Mutations in a minibinder against an aminoglycoside acetyltransferase

The binder covers a surface of aminoglycoside N(6')-acetyltransferase type 1 from Phycisphaerae where helices, strands and loops bring acidic and aromatic side chains together. The starting design, a 93-residue minibinder, meets it mainly through the end of its third helix, the following loop and its fourth helix. All structures and binding changes here are computed, and none is measured in the laboratory.

Target sequence: MNIQPYTPTHRAAWLTMRGALYEEEDLNHLDDEIEEITTTGKINGQPYACLLAIDEDERAIGFIELSLRSTAEECTSSPVVYVEGWYVQPDARQRGVGRALMNAACDWGRERGCTEMGSDTQHFNTLSYKAHLAIGFEDAGLVRHFRRSI

Starting binder sequence: GVSRAMGLLFKLNDDDRDDFFREAAQRLGDNPEFQAMLRNHQIARERQYSRGAQYLAYREHLKAMAESDDPGLLDAFLRILESFAARVAAAAR

In silico complex, binder last:
């Protein structure tokens, strides 16, 4: 298993995995973003990259999407490498692929002057979420932020 | 529907999304599903959500609009968004 920058031969695999991560049925806007990233190196003016995990059969089995942010929640340095998306194919999990992607992301950040990495995840409690909306509560959005030294 | 709205929202930068939500609030501001999405947007900006977290949150809110007691809510949201996005695109030329 090898971690490498995106190349055009893996575009379809990256798009399919993005669709799986974001639970999207229509992939058009995800593909439009791939086009922006690969032609400009940026999204919304922020440097942005994709690293792929490639197995022994040269198939893409995971990805990590990274940005370079001037500031990040719960981080104290600048710039910060930030994990924008992180995905491993279900049948490749618990084989160290996610860790290998994260280690390569740290290297990507260090090469660009970062000493911290930021990340987040959402917590969903689907039963409680629906019950609260039904009685008039508003969803405030919950995201857990992470940091680590690199 | 939902996918169309997602695509338009993610073509806008963060500042343009702020302006869009401000404009949409003038027309949809009393609707509780819209208010929930507006509040999520404000928190995501303040807390600097990842792009992935924004995708999942916006999609869930748009689905809630589609499933609401107001059957035209998502269509109204989408029309405002389409008009706004067209004006942003024209201004960038």

Each mutant is built on and compared with the current lead, initially the starting design. Mutations always refer to the binder.

What S50Y with G52V produces is much weaker predicted binding. Loop residue S50 originally hydrogen-bonds to target D120 beside Y82 and E84, while G52, in helix 4, pairs its backbone with that of target E84. The mutant cannot be placed reliably. Added bulk may crowd this close approach, though either mutation could be responsible.

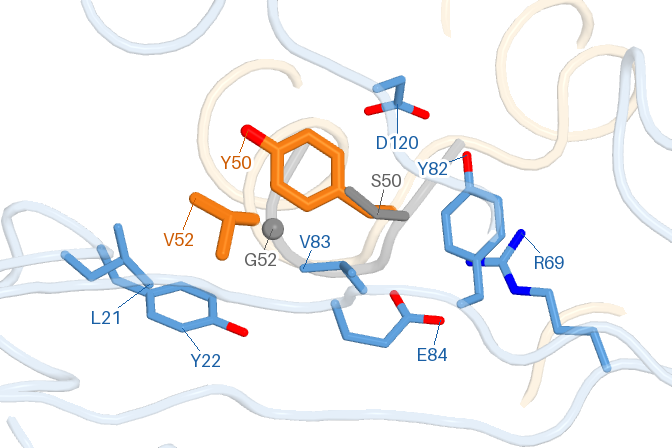
S50Y and G52V near target Y82, E84 and D120, with old side chains gray, new ones orange and target residues blue. Dashes in these pictures mark polar contacts in a single prediction; some don't hold up in repeat predictions, and the text doesn't count them.

The likely effect of F10M with H41Y is that binding gets neither stronger nor weaker. In helix 1, F10 grazes target E33, and methionine only brushes E33 and N44. Position 41, in helix 3, makes no lasting contact with either side chain. The pair is not kept.

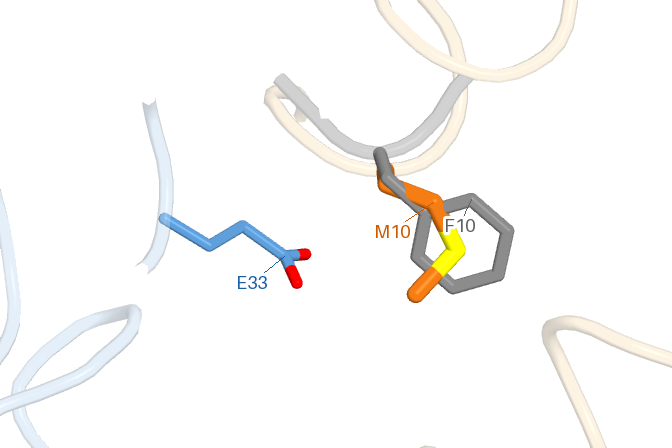
F10M beside target E33.

Swapping in F10L and L56G is expected to leave a weaker binder. F10 has little contact to lose, but L56, in helix 4, rests against target Y22. The mutant's placement is uncertain. Glycine removes that hydrophobic side chain and tends to destabilize helices, making L56G a plausible but untested cause.

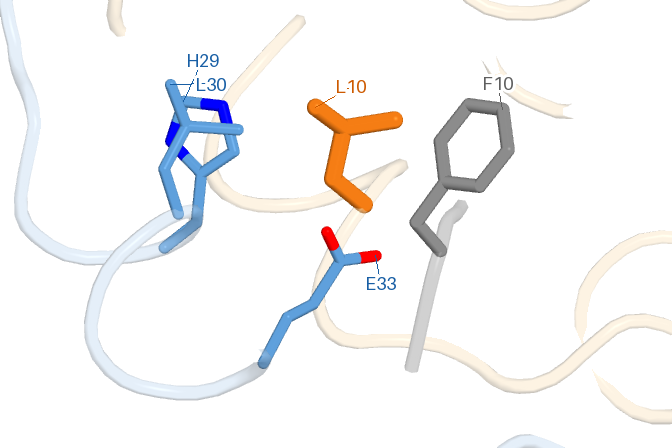
F10L near target H29, L30 and E33.

R47S, S50E and R51L together produce far weaker predicted binding. In the current lead, R47 of helix 3 forms a salt bridge with target E73, and R51 of helix 4 forms one with E33 while lying against target I43, Y48 and E84. No reliable complex emerges for the mutant. Removing these positive charges and introducing a negative one near target D120 probably suits the acidic surface poorly.

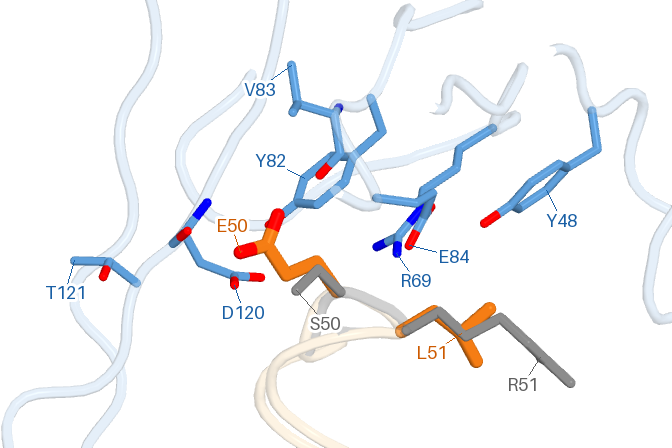
R51L and S50E, overlaid on the earlier design's pose, near target Y48, E84 and D120.

The likely effect of R47E with S50T is that binding gets much weaker. Again the binder has no dependable placement. Glutamate could repel target E73, the former partner of R47, and threonine adds a methyl group where serine meets D120. Their separate effects cannot be read from this mutant.

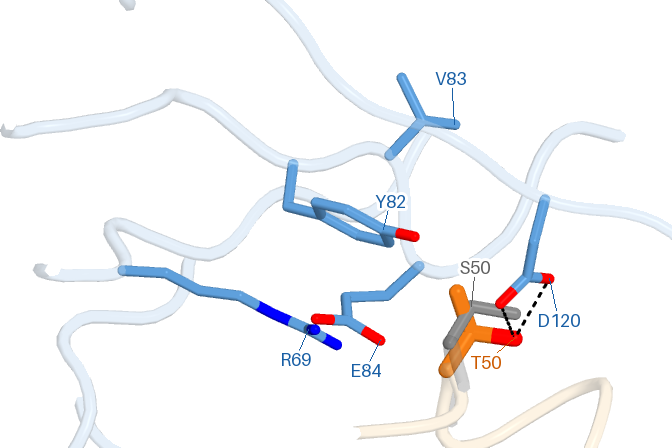
S50T near target Y82, E84 and D120.

Swapping in I43V should leave an about equally good binder. Binder I43, in helix 3, touches target A140, whereas the shorter valine makes no steady contact. Elsewhere, binder Y55 gains a hydrogen bond to target E24 and binder R59 loses its salt bridge to E23. The A140 contact appears dispensable, and the starting design stays in place.

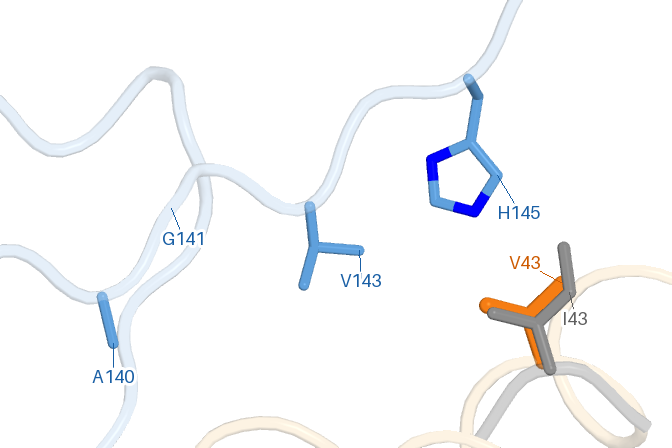
I43V near target A140 and V143.

What M6R produces is tighter predicted binding. Methionine in helix 1 only skims target E24 and H29, while arginine hydrogen-bonds to the backbone of Y22 and E23. A long, positive hydrogen-bond donor plausibly suits this acidic stretch, even though binder S3 loses contact with target D26 and binder R59 loses its bond to the Y22 backbone. This mutant becomes the current lead.

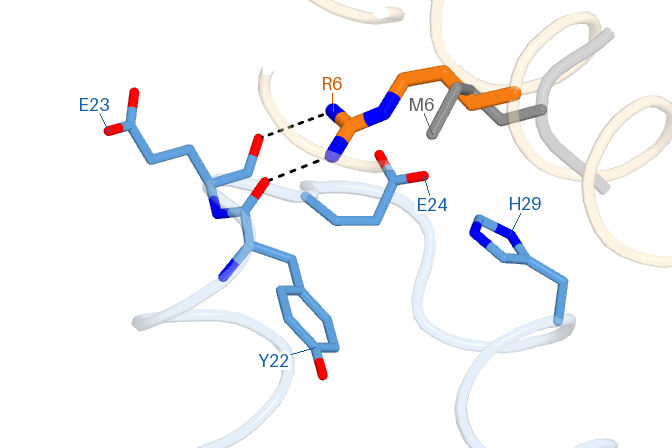
M6R beside target Y22, E23 and E24.

The likely effect of K11Y is that binding gets weaker. K11, in helix 1, forms a salt bridge with target D32 in the starting design but only grazes it in the current lead. Tyrosine makes no persistent contact. So small a contact change explains little, although losing a positive charge near an acidic surface may matter.

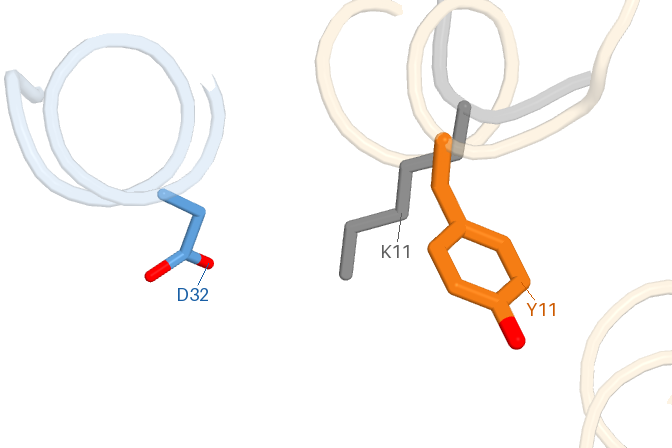
K11Y near target D32.

Swapping in Y49F, A53R and A57M is predicted to leave a stronger binder. Loop residue 49 keeps its backbone hydrogen bond to target R69 but loses contact with V143 and H145. In helix 4, A53 touches target Q122, and arginine extends this with a salt bridge to D120 and a hydrogen bond to the T121 backbone. Position 57 stays off the target, while binder R6 settles against E24. The new arginine is an appealing explanation, but no mutation is isolated, and all three enter the current lead.

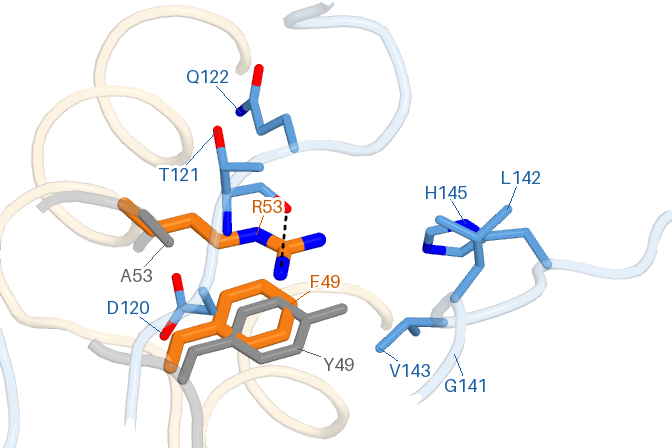
Y49F and A53R near target D120, T121, Q122, V143 and H145.

R53K produces essentially unaltered predicted binding. Lysine lies against target D120 and F124, without the arginine's salt bridge or its bond to T121. Those polar interactions therefore seem unnecessary, or are offset by the new contacts. R53 is retained.

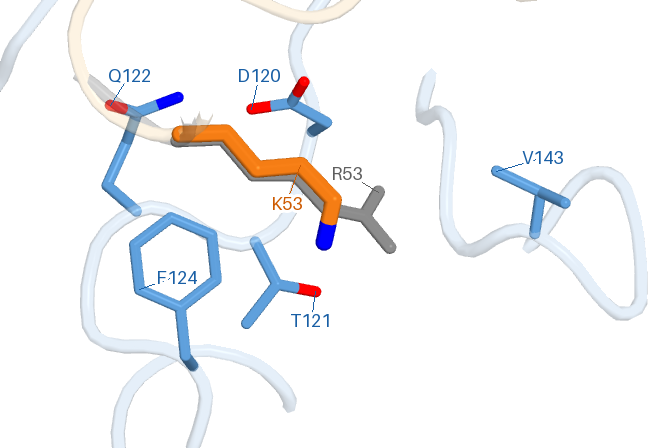
R53K near target D120, T121 and F124.

The likely effect of F49M with L56M is that binding stays about the same. M49 only brushes target R69 and D120, losing the backbone bond to R69, while M56 covers target Y22 and E23 just as leucine does. A flexible hydrophobic side chain appears adequate at position 56, but the pair is not adopted.

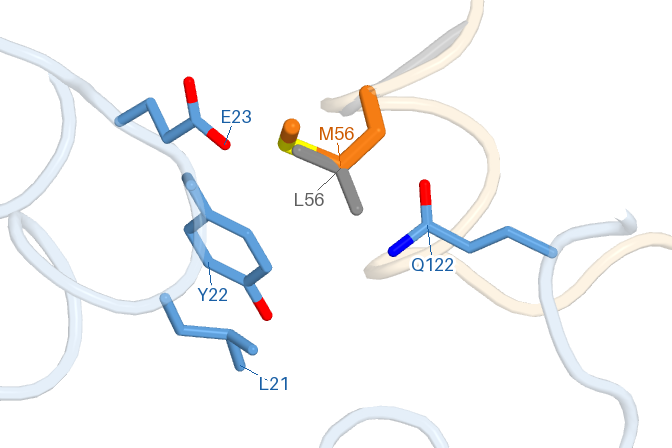
L56M beside target Y22 and E23.

Swapping in R47G and R53I should leave a comparably good binder. Glycine gives up the salt bridge to target E73 and contact with V143, but hydrogen-bonds through its backbone to H145. Isoleucine still rests against target T121 and Q122, without the arginine's polar bonds, and binder N13 gains contact with target N44. Neither arginine looks essential here, though both remain in the current lead.

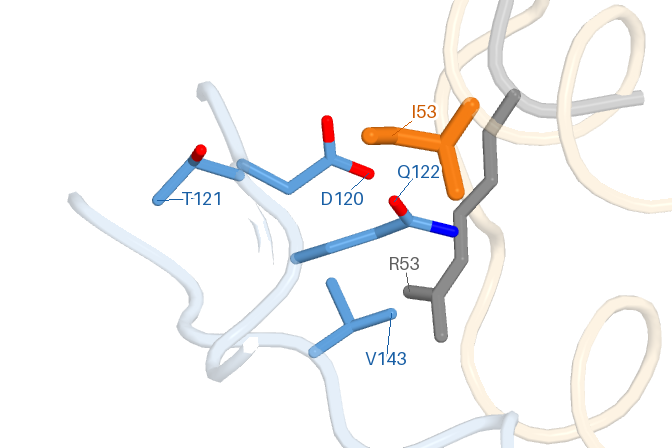
R53I near target D120, T121 and Q122.

What S50T alone produces is weaker predicted binding. Threonine preserves the hydrogen bonds to target D120 and the contact with E84, and additionally touches Y82, S119 and D120. The extra contact may represent crowding by its branched side chain. A tight site would also fit the results for the earlier mutants carrying tyrosine, glutamate or threonine here.

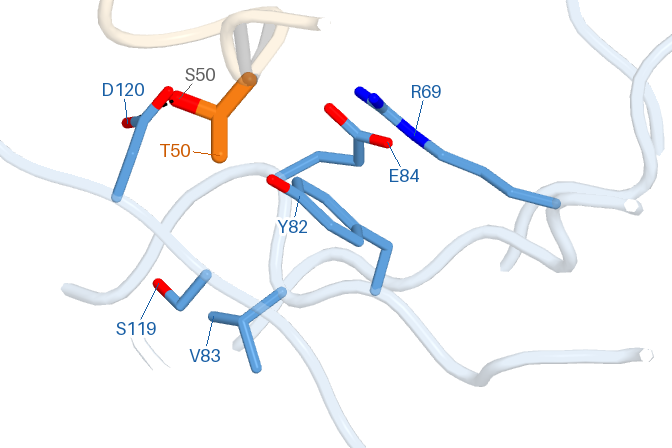
S50T among target Y82, E84, S119 and D120.

The likely effect of Y55W is that binding gets much weaker. Y55, in helix 4, nestles among target Y22, H29, L30 and E33 and hydrogen-bonds to E33. Tryptophan keeps only Y22 and L30, and binder R6 loses its bond to the E23 backbone. The larger ring, which lacks a hydroxyl, probably matches neither the shape nor the polar edge of this site.

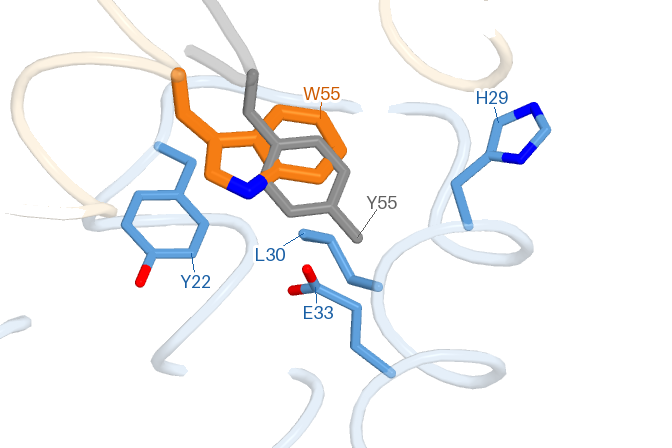
Y55W among target Y22, H29, L30 and E33.

Swapping in R6Y, F10Y and E46K is expected to leave a far weaker binder. R6 in the current lead bonds to the backbone of target Y22 and E23 and forms a salt bridge with E24, whereas F10 and helix 3 residue E46 merely skim target E33 and E73, respectively. The mutant's position is unresolved. Loss of R6 is the natural suspect, given the predicted gain from M6R, but the other mutations may contribute.

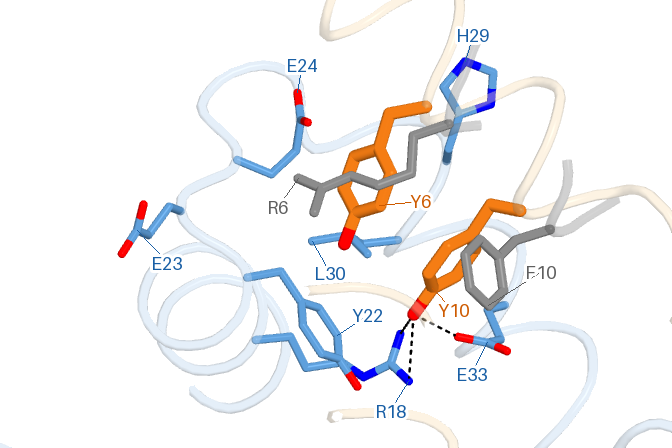
R6Y and F10Y near target Y22, E23, E24 and E33.

G52N produces little change in predicted binding. Asparagine preserves the backbone pairing with target E84 and adds contact with L21 and Y22. Binder L56 also reaches target Q122, but binder R6, R51 and R53 loosen their contacts with E24, E84 and T121, respectively. Position 52 thus appears to have room for a side chain, with gains and losses roughly balanced, and glycine stays.

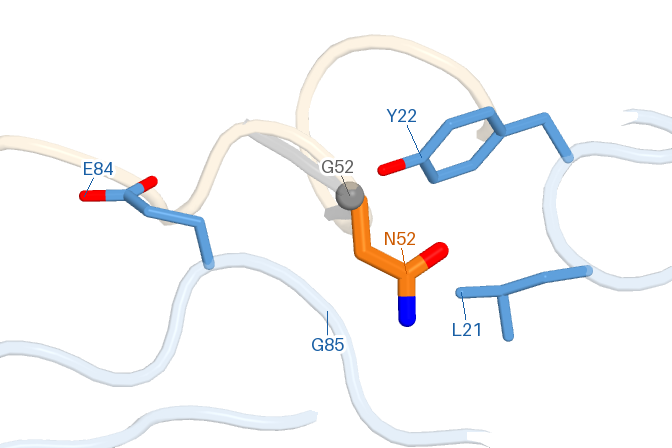
G52N near target L21, Y22 and E84.

The likely effect of F10M with E60Q is that binding gets stronger. M10 again only brushes target E33 and N44. In helix 4, E60 has no steady contact, whereas glutamine lies against target L133. Binder N13 meets target N44 and Y55 gains a hydrogen bond to H29, while R53 shifts its backbone partner from T121 to D120, and R6 and R47 fit less closely against E24 and E73. Because F10M made little predicted difference alongside H41Y, removing the negative charge at position 60 may be what helps, but E60Q is never tested alone. Both mutations are kept.

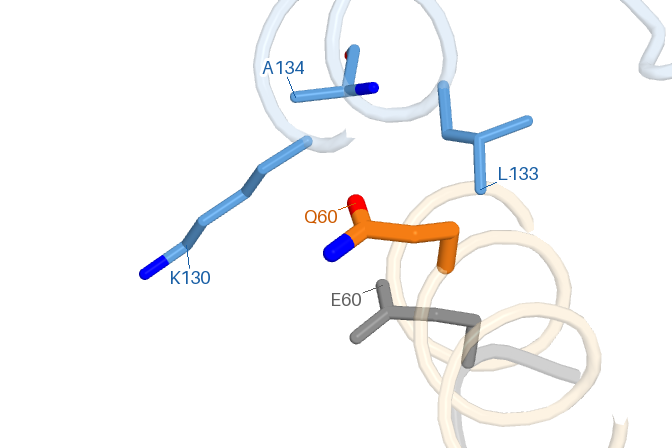
E60Q near target K130, L133 and A134.

This mutant is the best design overall, carrying M6R, F10M, Y49F, A53R, A57M and E60Q. Its interface is modelled with confidence, and its predicted binding is far stronger than that of the starting design.

Final binder sequence: GVSRARGLLMKLNDDDRDDFFREAAQRLGDNPEFQAMLRNHQIARERQFSRGRQYLMYRQHLKAMAESDDPGLLDAFLRILESFAARVAAAAR

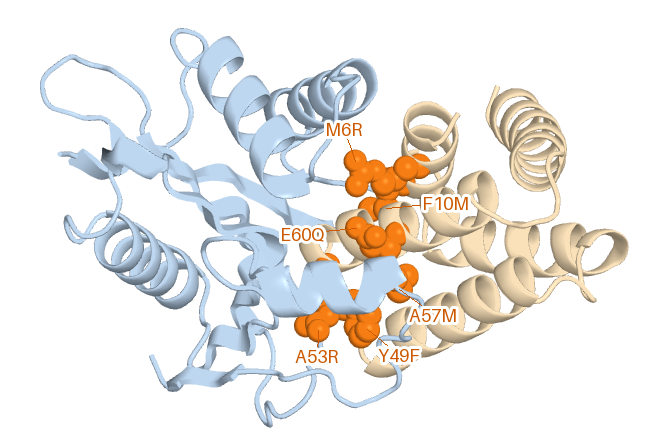
The final complex, with the target pale blue, the binder pale orange and side chains that differ from the start as orange spheres.

The predictions favor a binder anchored by residues 47 to 56, with backbone hydrogen bonds to target R69, E84, D120 and H145. They most clearly prefer a small serine at position 50 beside target D120, tyrosine at 55 between target Y22 and E33, and arginine at 6 beside target Y22 to E24. Lysine is preferred to tyrosine at 11. Binder Q48, hydrogen-bonded to the target loop around T71, and R51, paired with target E33, are worth keeping, although neither is tested alone. Less firmly, the predictions favor leucine or methionine at 56 against target Y22 and neutral glutamine at 60 against target L133. Position 53 accepts arginine, lysine or isoleucine, and 52 accepts glycine or asparagine. The changes to avoid are enlarging S50, placing tryptophan at 55 and, on evidence from combined mutations only, removing the side chain at 56 or introducing acidic residues opposite target E73 and D120.